The starting design is an antibody Fv, a pair of heavy-chain and light-chain variable domains, and modeling gives it no reliable placement on its target, the sulfurtransferase complex subunit TusB from the TACK group of archaea. All structures and effects on binding here are computed estimates, and none has been tested by experiment.

Target sequence: MTSSCLYLISSKNEYGVKVALESDVNDKAICLIQDAVYLACKGPASKYIDDAIKRNIQIYVIEKDIVRRGLEKLINPSIKIINYSELIDLIFKYERVLNL

Starting design: VH: QVQLTESGPGLVAPSQSLSITCTVSGFSLDDNKVHWVRQPPGKGLEWLVVIYSAGITYYNSALKSRLSISKDNSKSQVFLKMNSLQTDDTAMYYCARGMLFNYWGQGTTLTVSS VL: DIELTQSPATLSVTPGDSVSLSCRASQSITNALHWYQQKSHESPRLLIKYTKILVSGIPSRFSGSGSGTDFTLSINSVETEDFGMYFCQQTFQNPLTFGGGTKLEIK

Residues are numbered sequentially along each chain, not by an antibody numbering scheme. Each variant is made from, and compared with, the best design so far, called the parent.

## Variant 1: heavy-chain K33R and Y52L

With heavy-chain K33R and Y52L, predicted engagement with the target intensifies greatly, and the Fv takes up a defined pose. Heavy-chain Arg33, in CDR-H1, forms a salt bridge with target Glu86 on a helix and a hydrogen bond to the backbone of target Ile81 on a strand. Heavy-chain Leu52, in CDR-H2, rests against target Glu63 and Ile81.

Arginine reaches farther than lysine and offers more hydrogen-bond donors, while leucine may fit where a tyrosine ring cannot. The changes arrive together, so neither can take the credit alone. Both are carried forward.

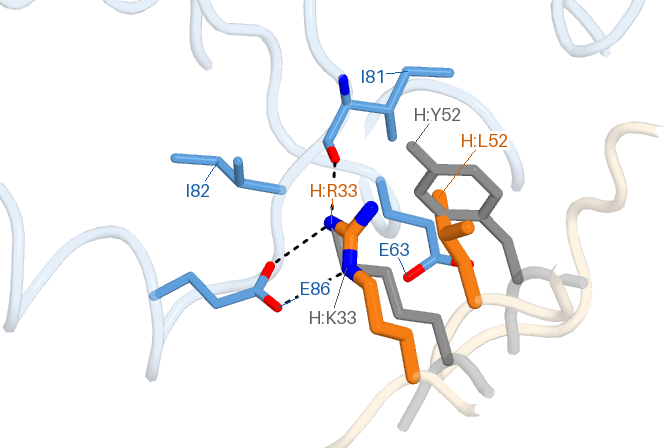
Heavy-chain K33R and Y52L beside target Glu63, Ile81, Ile82 and Glu86, with old side chains in gray, new ones in orange and target residues in blue. These views use one predicted model apiece and draw its polar contacts as dashes; a bond that most other predictions lack is treated as absent in the text.

## Variant 2: heavy-chain A54H

As a result of heavy-chain A54H, predicted affinity decreases. In the parent, this CDR-H2 alanine lies against target Glu63 and hydrogen-bonds to it through its own backbone. Histidine keeps both interactions and also touches target Lys64. No lost contact explains the decline, though the ring may be too bulky for a position so close to the helix. The change is dropped.

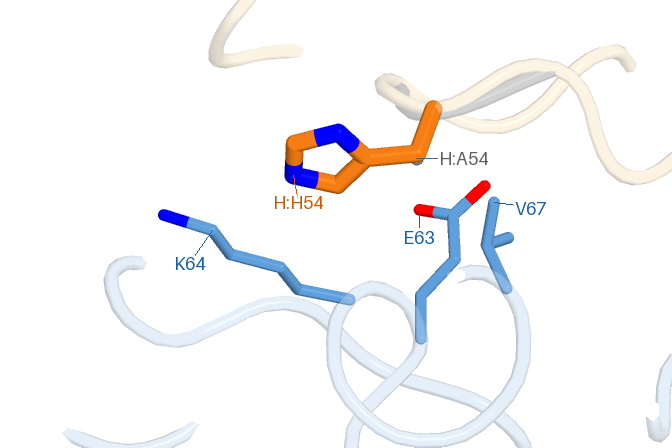
Heavy-chain A54H with target Glu63, Lys64 and Val67.

## Variant 3: heavy-chain A54S and light-chain V55M

The pair of heavy-chain A54S and light-chain V55M is predicted to roughly match the parent. Serine retains alanine's contacts with target Glu63 and adds a side-chain hydrogen bond to it, but heavy-chain Ile56 loses its packing against that same glutamate. Light-chain position 55, in CDR-L2, makes no consistent target contact as either valine or methionine. The gain and loss may offset each other. Neither change is kept.

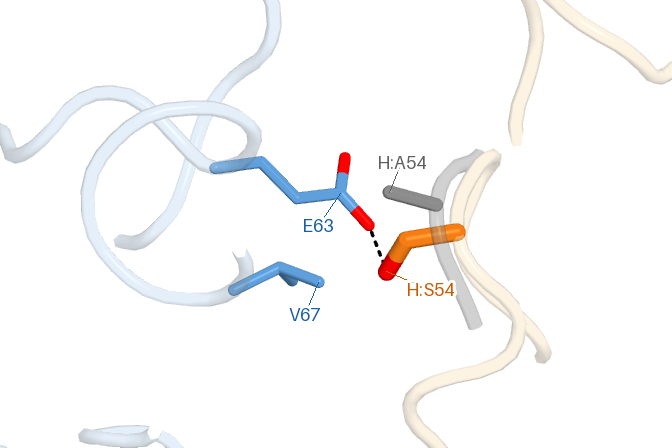
Heavy-chain A54S with target Glu63 and Val67.

## Variant 4: light-chain F92W

Light-chain F92W is a probable wash for modeled binding. The parent's phenylalanine, in CDR-L3, makes a backbone hydrogen bond to target Lys80. Tryptophan preserves it and lays its larger ring against target Asn56 and Gln58. Covering these polar loop residues apparently offers little net benefit, and the parent keeps phenylalanine.

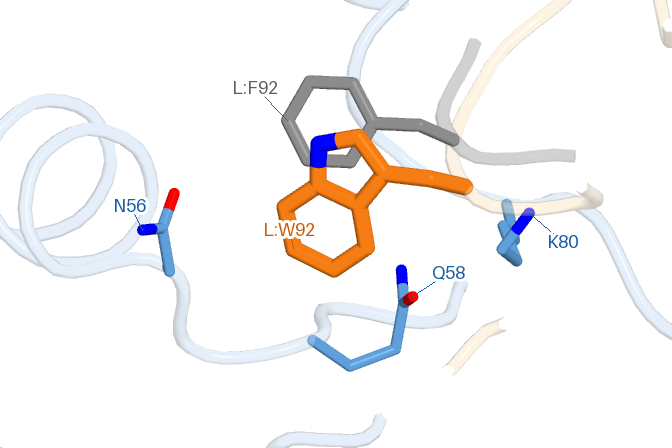
Light-chain F92W with target Asn56, Gln58 and Lys80.

## Variant 5: heavy-chain S53D and light-chain N31T

The variant carrying heavy-chain S53D and light-chain N31T is expected to engage the target more strongly. In CDR-H2, the serine hydrogen-bonds to target Asn83 and, through its backbone, to target Glu63. Aspartate keeps a bond to Asn83, loses the one to Glu63 and puts a negative charge near that glutamate, which would normally be a cost.

In CDR-L1, the asparagine has no lasting contact, whereas threonine hydrogen-bonds to target Lys93 on a helix. Light-chain Ile53 also comes to rest against that lysine. The gain could reflect this new light-chain foothold, a better bond from the carboxylate to Asn83, or both. The two changes pass into the new parent.

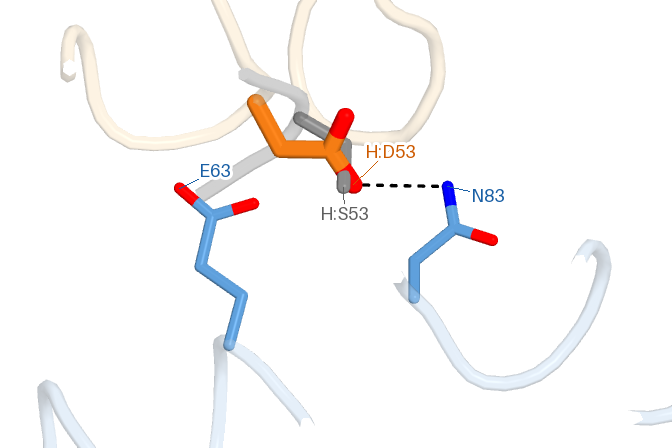
Heavy-chain S53D with target Glu63 and Asn83.

## Variant 6: heavy-chain A54S

With heavy-chain A54S made on its own, computed affinity increases. Serine preserves alanine's backbone hydrogen bond and packing with target Glu63, and its hydroxyl adds a hydrogen bond to that residue. A small donor seems well suited to this close approach to a carboxylate.

The same change brings no gain in variant 3, but both the parent and the accompanying light-chain change differ there, so its value appears to depend on context. This variant becomes the parent.

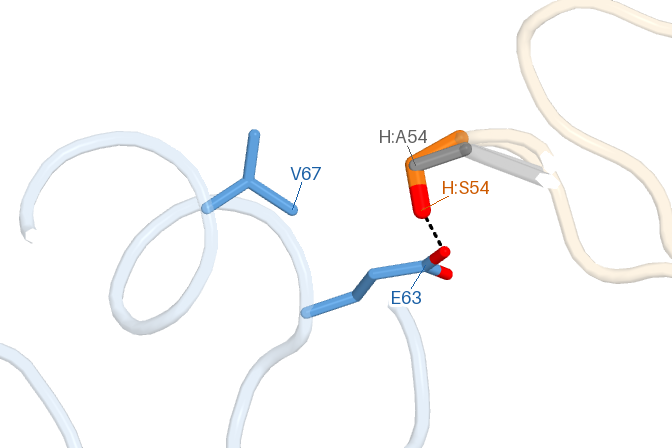
Heavy-chain A54S beside target Glu63 and Val67.

## Variant 7: heavy-chain I56V and light-chain L96W

Together, heavy-chain I56V and light-chain L96W are predicted to underperform the parent by a wide margin. In the parent, heavy-chain Ile56 of CDR-H2 leans on target Glu72, and light-chain Leu96 of CDR-L3 has no persistent target contact. The variant cannot be placed reliably, so there are no new contacts to compare. Valine may be too short to maintain the packing, or tryptophan may crowd the junction of the two variable domains, but the effects cannot be separated. Both changes are discarded.

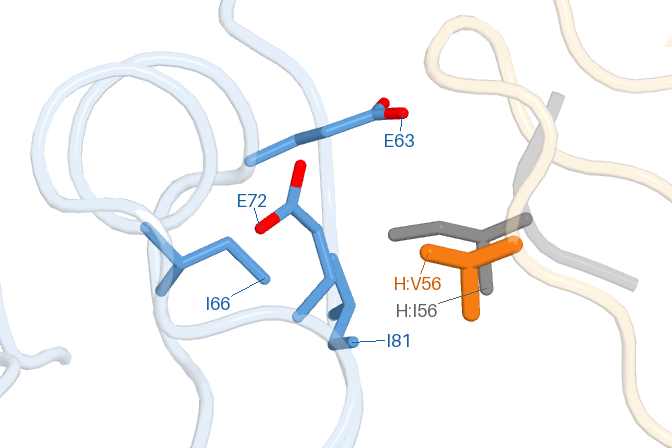
Heavy-chain I56V with target Glu63, Ile66, Glu72 and Ile81.

## Variant 8: heavy-chain D53A

Heavy-chain D53A is a probable impairment to predicted binding. Alanine removes the like-charge pairing with target Glu63, which it only grazes, but also gives up the hydrogen bond to target Asn83. Elsewhere, salt bridges appear from heavy-chain Asp31 to target Lys64 and from light-chain Lys49 to target Asp89, and the backbone of heavy-chain Met99 bonds to target Glu86.

The decline despite these additions suggests that the bond to Asn83 is worth more than the nearby repulsion costs. The parent retains aspartate.

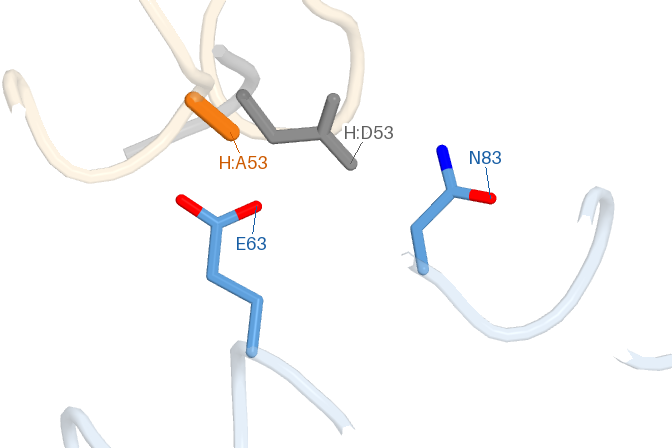
Heavy-chain D53A with target Glu63 and Asn83.

## Variant 9: heavy-chain S54R

The heavy-chain S54R variant's modeled engagement fades sharply. Arginine keeps the backbone bond and packing with target Glu63 and extends to target Val67, but serine's side-chain hydrogen bond is gone and the pose shifts. No salt bridge to Glu63 appears despite the opposite charge. As with histidine, the likely difficulty is size. Serine stays.

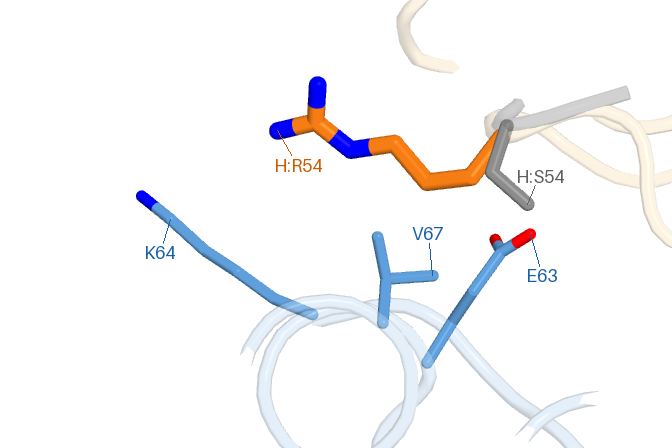
Heavy-chain S54R with target Glu63, Lys64 and Val67.

## Variant 10: heavy-chain D53R

As a result of heavy-chain D53R, expected affinity falls steeply. Reversing the charge next to target Glu63 looks attractive on paper, yet the Fv no longer finds a dependable pose. The change removes the aspartate that bonds to target Asn83 and introduces a much longer side chain. Taken with the serine and alanine results, this suggests that a short hydrogen-bonding group matters more here than charge matching. The parent is unchanged.

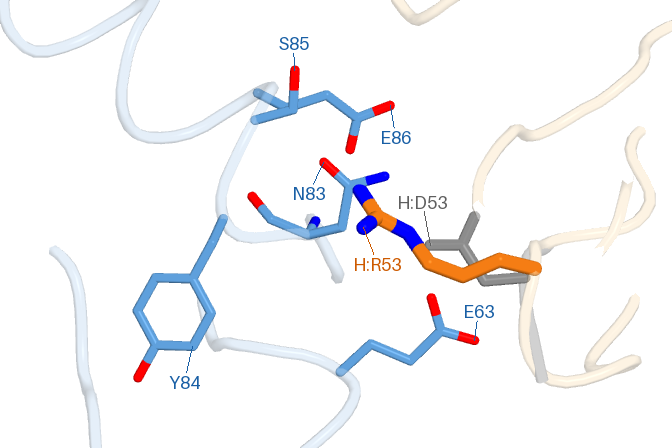
Heavy-chain D53R, laid onto the parent's pose, with target Glu63, Asn83, Tyr84, Ser85 and Glu86.

## Variant 11: heavy-chain Y58P

Heavy-chain Y58P underperforms the parent in the predictions. The tyrosine, in CDR-H2, only brushes target Ile81. Proline contacts target Ile88 and Phe92, but does so in a different pose, so these are not simply additions to the existing interface. Proline restricts the backbone and lacks an amide hydrogen, which may distort the segment supporting the other CDR-H2 contacts. The change is not kept.

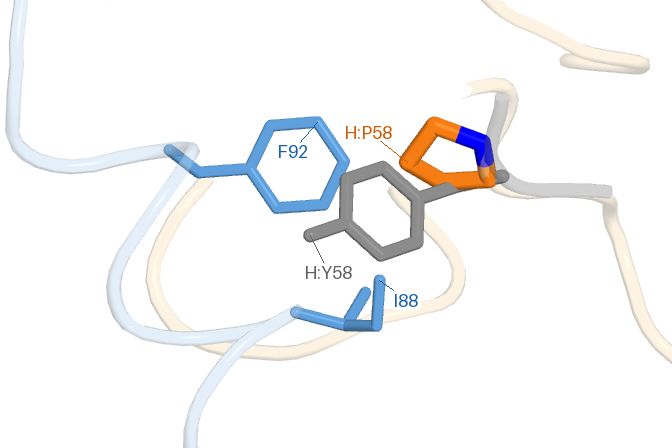
Heavy-chain Y58P with target Ile88 and Phe92, the parent laid onto the variant's pose.

## Variant 12: heavy-chain Y58Q

Heavy-chain Y58Q is a probable improvement in computed binding. Like tyrosine, glutamine makes only glancing contact with target Ile81, so its own contacts do not explain the gain. Nearby, however, heavy-chain Ile56 picks up packing against target Glu63. A slimmer, flexible side chain may let the loop settle closer without the backbone constraint of proline. This variant becomes the parent.

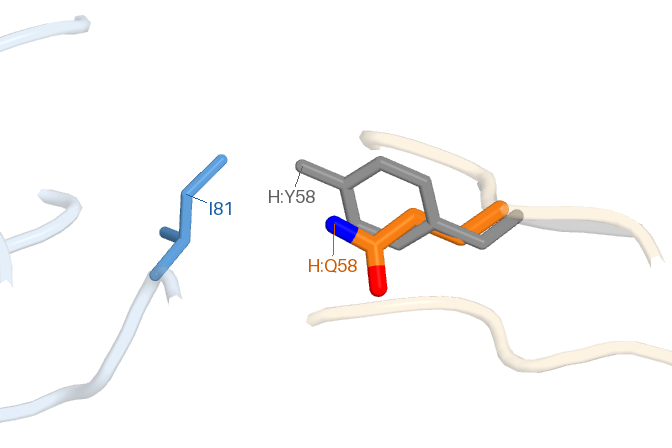
Heavy-chain Y58Q with target Ile81.

## Variant 13: heavy-chain S54K and M99Q

With heavy-chain S54K and M99Q, predicted engagement fades severely. In the parent, heavy-chain Ser54 hydrogen-bonds to target Glu63, and heavy-chain Met99, in CDR-H3, lies against target Glu86. The variant has no well-defined placement. Trouble from lysine would agree with the other large residues tried at position 54, but the more polar glutamine at 99 may also contribute. Neither change is carried forward.

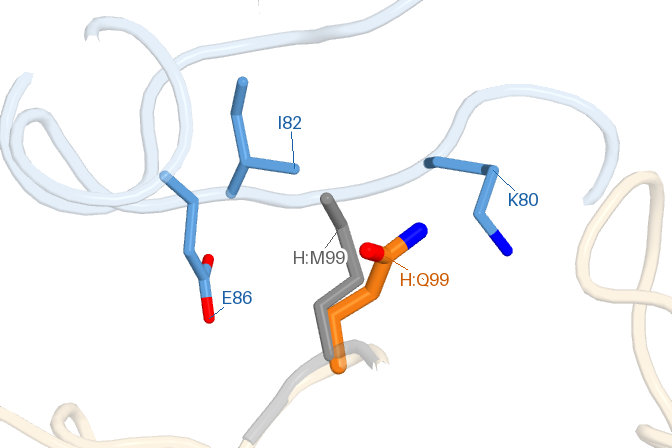
Heavy-chain M99Q, laid onto the parent's pose, with target Lys80, Ile82 and Glu86.

## Variant 14: light-chain T31P and F92Y

Following light-chain T31P and F92Y, modeled affinity decreases. Proline still touches target Lys93 but loses threonine's hydrogen bond to it. In the current parent, light-chain Phe92 sits against target Asn56 and Gln58, with a backbone hydrogen bond to the latter. Tyrosine keeps these contacts and adds hydrogen bonds to the side chain and backbone of Asn56.

The lost bond to Lys93, or a stiffened CDR-L1, may outweigh those additions, although neither change is tested alone. Both are dropped.

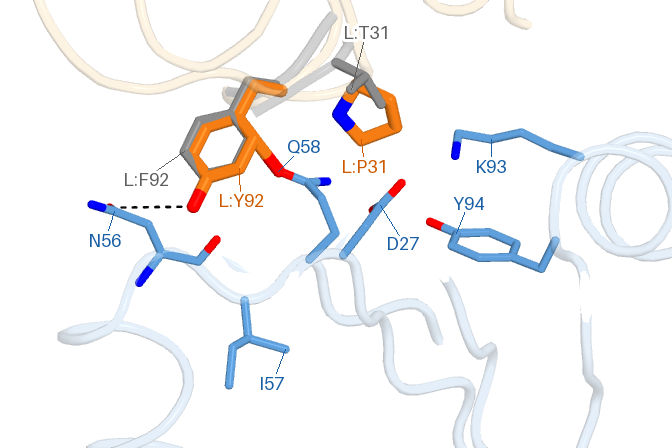
Light-chain T31P and F92Y with target Asp27, Asn56, Ile57, Gln58, Lys93 and Tyr94.

## Variant 15: light-chain T91L

Light-chain T91L is predicted to perform about as well as the parent. At this CDR-L3 position, threonine and leucine both hydrogen-bond to target Lys80 through the backbone, which plausibly explains why the side-chain exchange matters little. Threonine is retained.

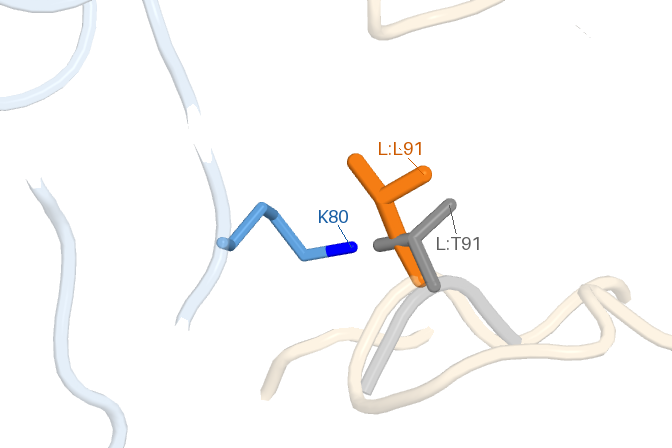
Light-chain T91L with target Lys80.

## The final design

The best design overall is variant 12, which carries heavy-chain K33R, Y52L, S53D, A54S and Y58Q with light-chain N31T. It is predicted to bind far better than the starting design, and its interface is modeled with confidence.

Final sequence: VH: QVQLTESGPGLVAPSQSLSITCTVSGFSLDDNRVHWVRQPPGKGLEWLVVILDSGITQYNSALKSRLSISKDNSKSQVFLKMNSLQTDDTAMYYCARGMLFNYWGQGTTLTVSS VL: DIELTQSPATLSVTPGDSVSLSCRASQSITTALHWYQQKSHESPRLLIKYTKILVSGIPSRFSGSGSGTDFTLSINSVETEDFGMYFCQQTFQNPLTFGGGTKLEIK

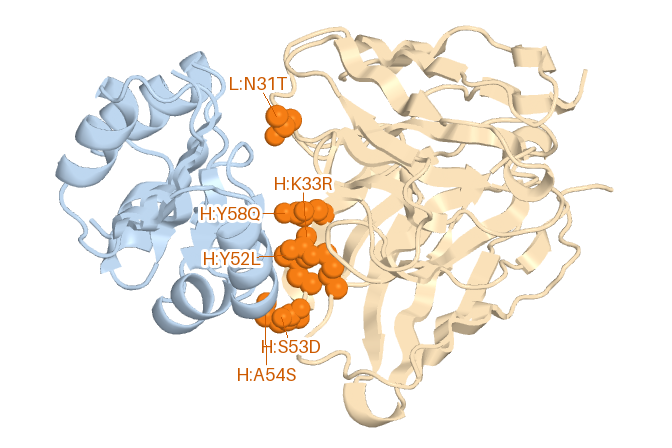
The whole final complex, with the target in pale blue, the Fv in pale orange and side chains that differ from the start as orange spheres.

## What this target wants from a binder

The predictions favor a heavy-chain grip on target Glu63, Ile81, Asn83 and Glu86. Heavy-chain Arg33 and Leu52, supported only as a pair, supply a long cation linking Glu86 to the Ile81 backbone and a compact hydrophobe against Glu63 and Ile81. Heavy-chain position 53 does best with a short acceptor for Asn83, even a negatively charged one, and position 54 with a small hydroxyl for Glu63. Heavy-chain Ile56 and Met99 add packing, the backbone of heavy-chain Asp31 bonds to Asn83, and glutamine is preferred to tyrosine at heavy-chain position 58.

On the light chain, the favored design meets target Lys93 with a small polar Thr31 and the ring of Tyr50. Light-chain Thr91 holds target Lys80 through its backbone, and aromatic light-chain Phe92 covers target Asn56 and Gln58. Enlarging either of these two alone brings no predicted gain.

The predictions argue against large side chains at heavy-chain 54, alanine or arginine at heavy-chain 53, and proline at heavy-chain 58. They also disfavor heavy-chain I56V with light-chain L96W, heavy-chain S54K with M99Q, and light-chain T31P with F92Y, each judged only as a pair. Across this site, they favor short, well-placed hydrogen-bonding groups over added bulk or simple charge complementarity.